A binder for this site on bacterial methionine synthase has to cover a broad, greasy surface that is studded with charges. The target's helices expose leucines, isoleucines and aromatic rings, which favor burial, next to lysines and acidic residues, which need water or a polar partner. The binder is a 67-residue miniprotein that lays two helices across this surface.

The target sequence is: MVKDGLTIVDEYLIPALDVVGRKYERGEIFLPQLIQSAETVKSAFIVIKENMNLEEEKQVSKGKIILATVKGDIHDIGKNIVKIILENYGFDIIDLGKDVPIANIVETAKKENIKLVGLSALMTTTVKSMEDTIKSLRENKVKCKIFVGGAVLNQEYADMIKADYYAKDAQEAVKIAQNLFKDINE

The starting binder is: SRKEAMLRALTTSLIALGRQENRIERFVREKFGGDEEAMRQLEELIGVFNEIADLMIDMNRKVARSN

Every structure and every effect on binding described here is computed, not measured. Each mutant is built on and compared with the template, meaning the best design so far, which at first is the starting binder.

The swap I46->A renders the binder no more or less sticky toward the target, as modelled. Neither isoleucine nor alanine holds a steady target contact from this spot on binder helix 2, which may be why trimming it costs little. Elsewhere, binder L17 meets target I14, while binder Q41 leaves target I35. The template keeps I46.

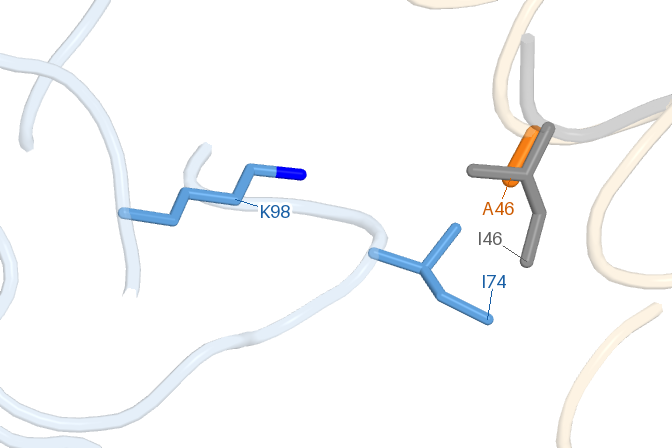
Binder swap I46->A, with the old side chain in gray, the new one in orange, and target I74 and K98 in blue. Throughout, dashed lines are the polar contacts of just the one model drawn; a bond that most other predictions lack is treated as absent in the text.

Next come E44->Q and N67->H together, and the predicted verdict is neutral. On binder helix 2, glutamine still rests against target I35 and no longer places a negative charge beside target E39. At the binder's tail, histidine touches target E57 as asparagine does. Removing a repulsion sounds useful, but the pair brings no evident benefit and is not kept.

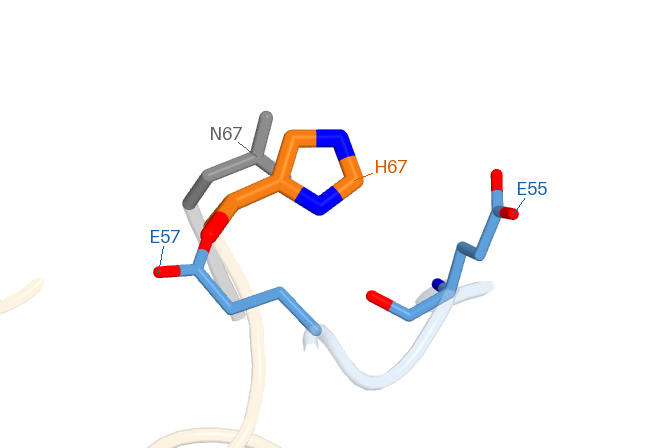
Binder swap N67->H, shown with target E55 and E57.

As for E44->R, this mutant is expected to bind just like the template. Arginine keeps the contact with target I35 and reverses the charge near target E39, yet forms no salt bridge with it. Taken with the glutamine mutant, this suggests that charge matters little at binder position 44, and the glutamate stays.

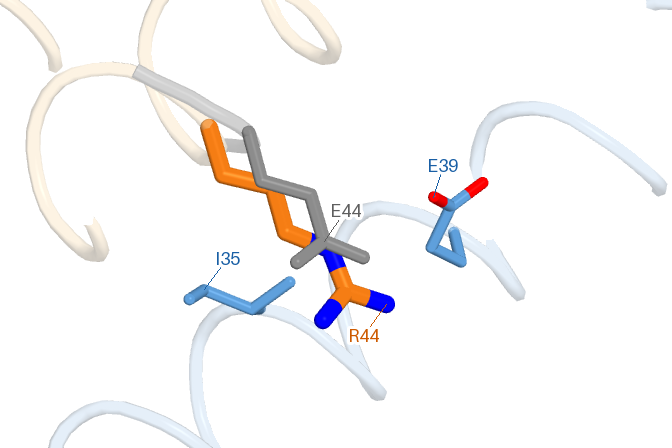
Binder swap E44->R, shown with target I35 and E39.

Q41->L seems to leave predicted affinity intact. Both side chains reach from binder helix 2 to target L31, P32 and I35. Leucine looks the better match for so nonpolar a patch, but the methylene groups of glutamine may already cover it adequately. The template is unchanged.

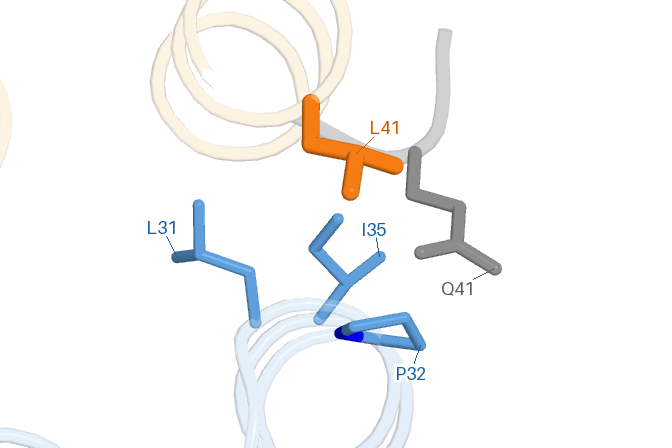
Binder swap Q41->L, shown with target L31, P32 and I35.

Together, A9->M and R65->H leave the modelled binder about as sticky as before. On binder helix 1, methionine keeps alanine's contact with target D10 and extends to target L6. At the end of helix 2, histidine adds a contact with target Q59 and preserves the hydrogen bond to target E57, which runs between backbones and needs no particular side chain. Neither swap is carried forward.

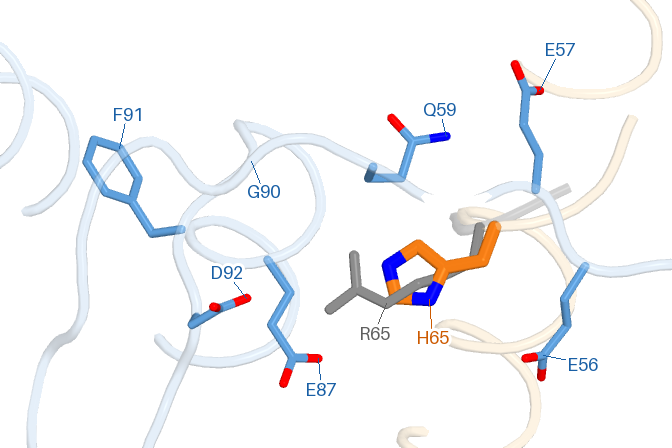
Binder swap R65->H, with nearby target residues including E56, E57 and Q59.

For A9->S paired with M56->I, the computed verdict is a gain. Serine only grazes target L6 and D10, while isoleucine, on binder helix 2, takes over methionine's contact with target F45. Binder M59 now also reaches that ring, and binder L17 meets target I14. The more compact isoleucine may let its neighbors settle closer, but the swaps arrive together and neither can claim the credit alone. Both enter the template.

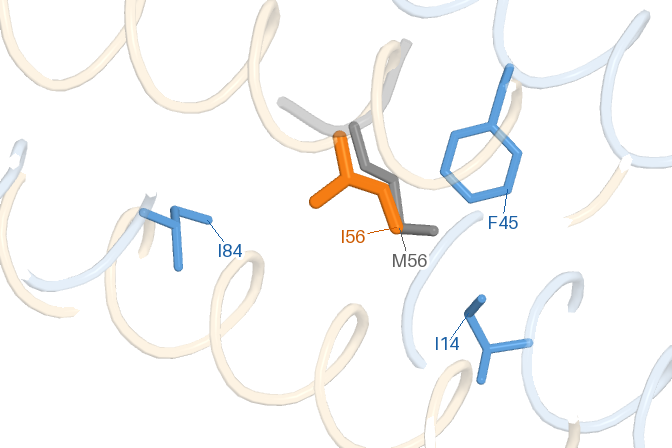
Binder swap M56->I, shown with target I14, F45 and I84.

With M59->F, the binder is predicted to hold the target more loosely. Methionine on binder helix 2 lies against target F45, K49 and M52, and phenylalanine keeps these while adding target L6 and L54. However, binder I52 loses target F45, and binder T11 and L17 lose target I85 and I14, respectively. The rigid ring plausibly makes room for itself at the expense of packing elsewhere. The template keeps M59.

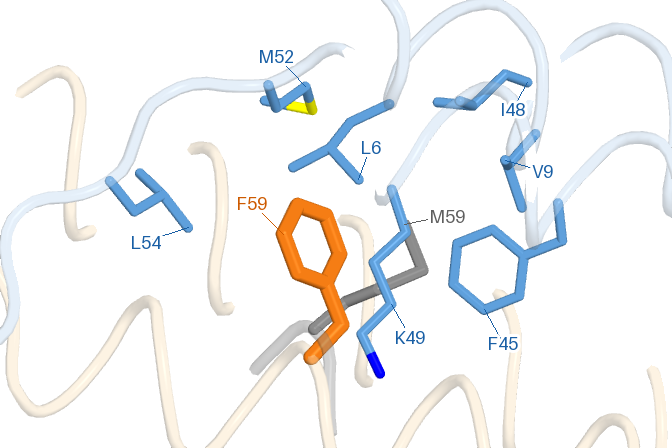
Binder swap M59->F, with target residues including L6, F45, K49, M52 and L54.

L14->I appears to preserve computed affinity. From binder helix 1, either isomer sits against target N80, I81 and I84. Moving the branch point leaves the nonpolar bulk the same, which is probably what this patch responds to. Leucine stays.

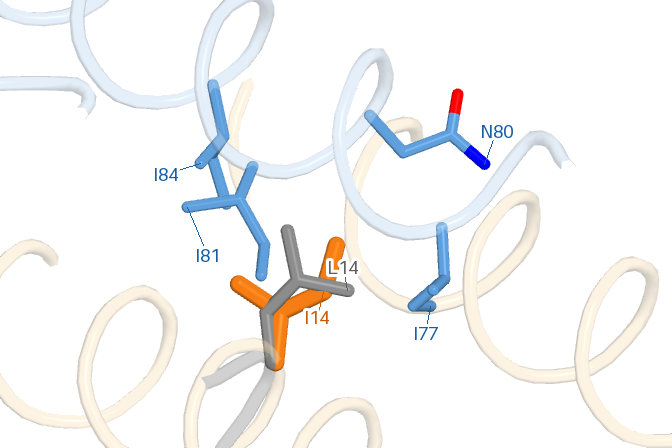
Binder swap L14->I, shown with target I77, N80, I81 and I84.

In the model, K62->I makes the binder neither more nor less sticky. Lysine, late in binder helix 2, already leans on target M52, and isoleucine touches target L54 as well. The added nonpolar contact may be too peripheral to matter, and the swap is not adopted.

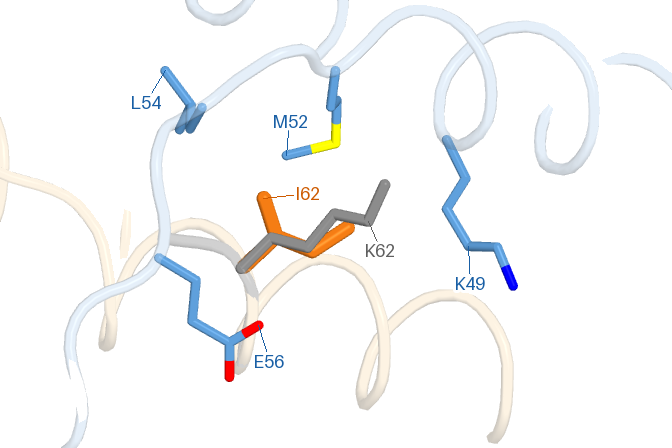
Binder swap K62->I, shown with target K49, M52, L54 and E56.

T11->Y and L45->D are tried together, with a neutral verdict predicted. On binder helix 1, tyrosine adds target I81 to threonine's contact with target I85. On helix 2, aspartate keeps target I35 but trades target L34 for L31. Binder Q20 also gives up its hydrogen bonds to the target backbone for one to the side chain of target D18. A charge beside nonpolar residues is usually costly, so the swaps may offset each other, though each could simply be harmless. Neither is kept.

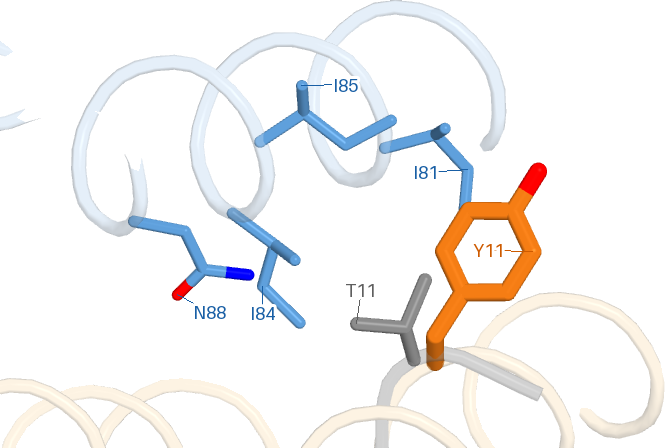
Binder swap T11->Y, shown with target I81, I84, I85 and N88.

Turning to S9->M, the computed binding matches the template's. Methionine lies against target L6, T7 and D10, where serine makes only glancing contact, and binder M59 slips off target F45. Binder position 9 thus looks tolerant of quite different side chains, and serine remains in the template.

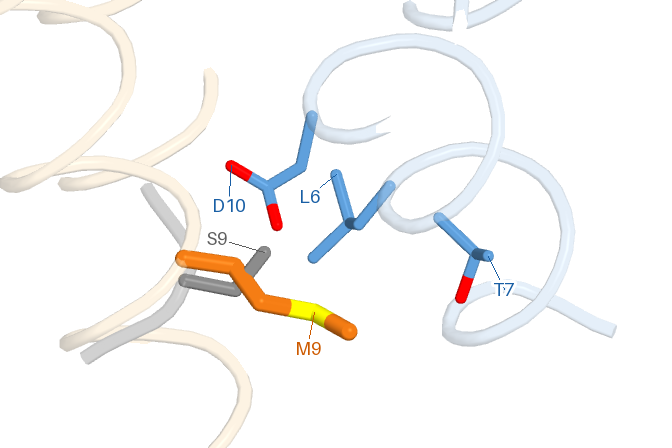
Binder swap S9->M, shown with target L6, T7 and D10.

A64->V seems to enhance predicted affinity. Near the end of binder helix 2, alanine just brushes target Q59, and valine also comes within reach of target E87 and N88. Its extra methyl groups may fill a small gap, although contacts this light do not fully explain the result. V64 joins the template.

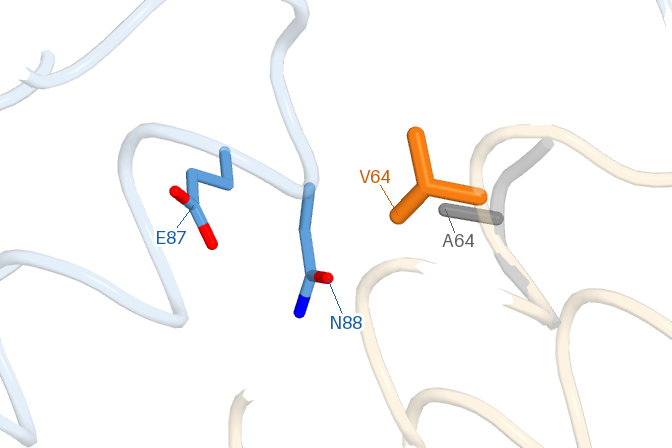
Binder swap A64->V, shown with target E87 and N88.

D58->S leaves the binder's modelled stickiness about where it is. Aspartate on binder helix 2 forms a salt bridge with target K49, and serine stays against that lysine with a hydrogen bond instead. Salt bridges open to water often contribute little net energy, which could explain the even trade. The template keeps D58.

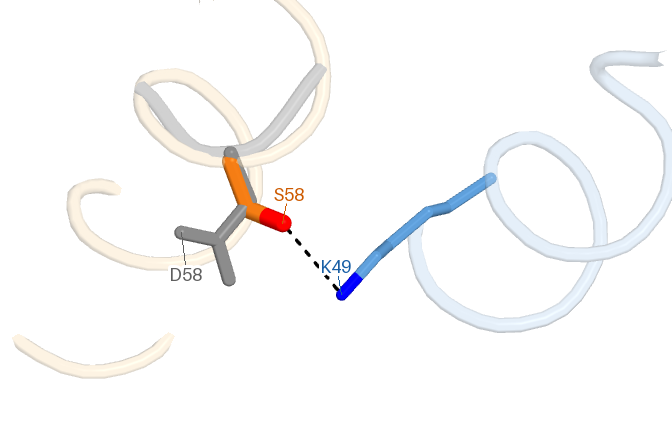
Binder swap D58->S, shown with target K49.

For I57->A, the predicted verdict is a gain. Isoleucine on binder helix 2 touches target N80 and K83, and alanine keeps only the lysine. Meanwhile binder L17 and F49 reach target I77 and binder I46 reaches target I74, although binder T11 loses a hydrogen bond to target N88 and binder M59 leaves target F45. Removing bulk may let both helices settle toward the target's I74 to I77 segment. A57 is carried forward.

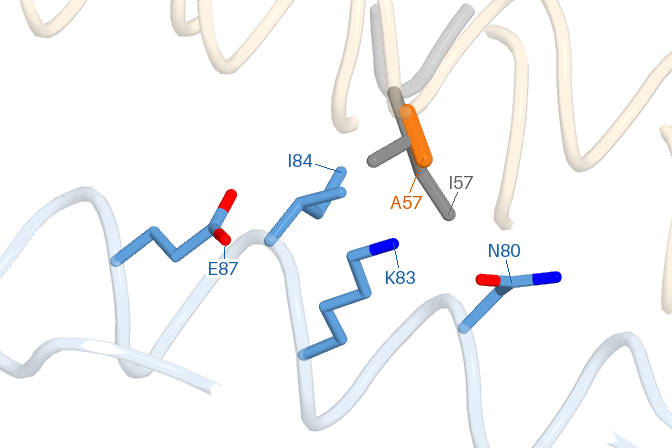
Binder swap I57->A, shown with target N80, K83, I84 and E87.

In the case of F27->K, the binder is expected to hold on just as the template does. Lysine on binder helix 1 lies along target Y24 and E25, as the ring does, without forming a salt bridge to the glutamate. Its long carbon chain presumably covers enough of the same surface. F27 stays.

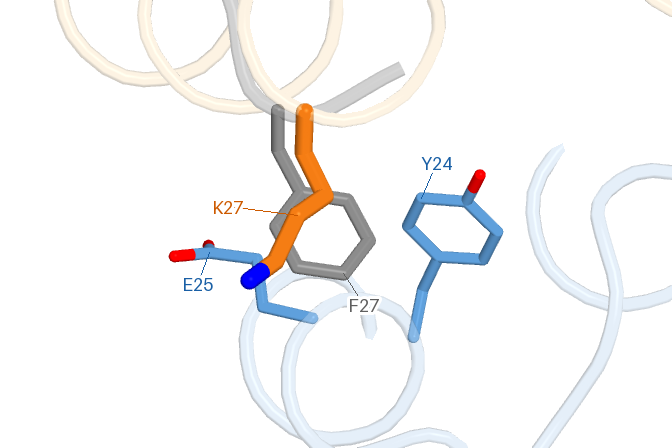
Binder swap F27->K, shown with target Y24 and E25.

L45->I seems to leave modelled affinity intact. Isoleucine keeps leucine's contacts with target L34 and I35, and the shifts elsewhere run both ways: binder S13 gains target I14, for example, while binder F49 loses target I77. Since aspartate is also tolerated here, albeit with a second swap, binder position 45 appears undemanding. The template keeps leucine.

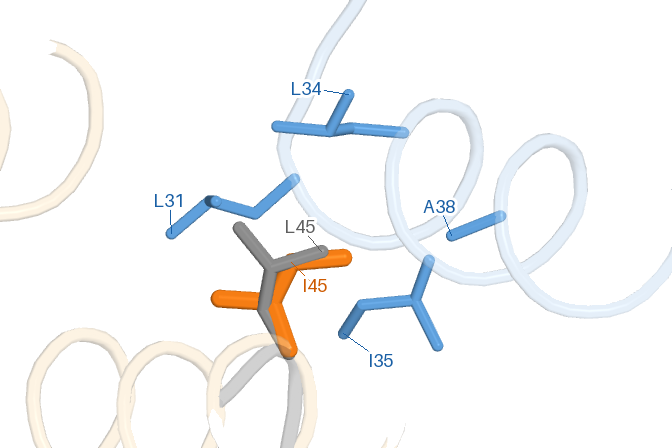
Binder swap L45->I, shown with target L31, L34, I35 and A38.

The best design of the series carries A9->S, M56->I, I57->A and A64->V. It ranks far above the starting binder in the predictions, and its interface is modelled with confidence.

Its sequence is: SRKEAMLRSLTTSLIALGRQENRIERFVREKFGGDEEAMRQLEELIGVFNEIADLIADMNRKVVRSN

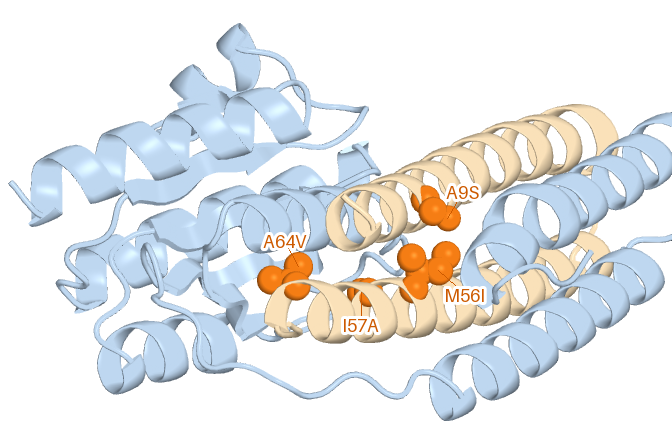
The whole final complex, with the target in pale blue, the binder in pale orange, and the side chains that differ from the start as orange spheres.

Against this target, the predictions favor a nonpolar face spread over both binder helices. On helix 1, binder M6 and L10 cover target L6, binder L14, I15 and L17 cover the patch formed by target I77, I81 and I84, and binder I24 and V28 meet target Y24. On helix 2, binder F49 spans target L17, A38 and I77, while binder I52, L55 and I56 gather around target F45. Polar partners complete the modelled interface: binder Q20 hydrogen-bonds to the target backbone, and binder R23 pairs with target D18 and E25, binder E51 with target K42, and binder R61 with target E87. Most of these positions are never swapped, so their importance is inferred from the structure.

The computed preferences mostly concern size and fit. They favor a small residue at binder position 57, valine over alanine at 64, and flexible methionine over phenylalanine at 59, along with isoleucine at 56, which is introduced together with serine at 9. Changing the charge at binder position 44 or 58, or making 41 or 62 greasier, brings no predicted benefit. The thing to avoid is excess bulk at binder positions 57 and 59, where the larger side chain touches more of the target yet is predicted to bind less well.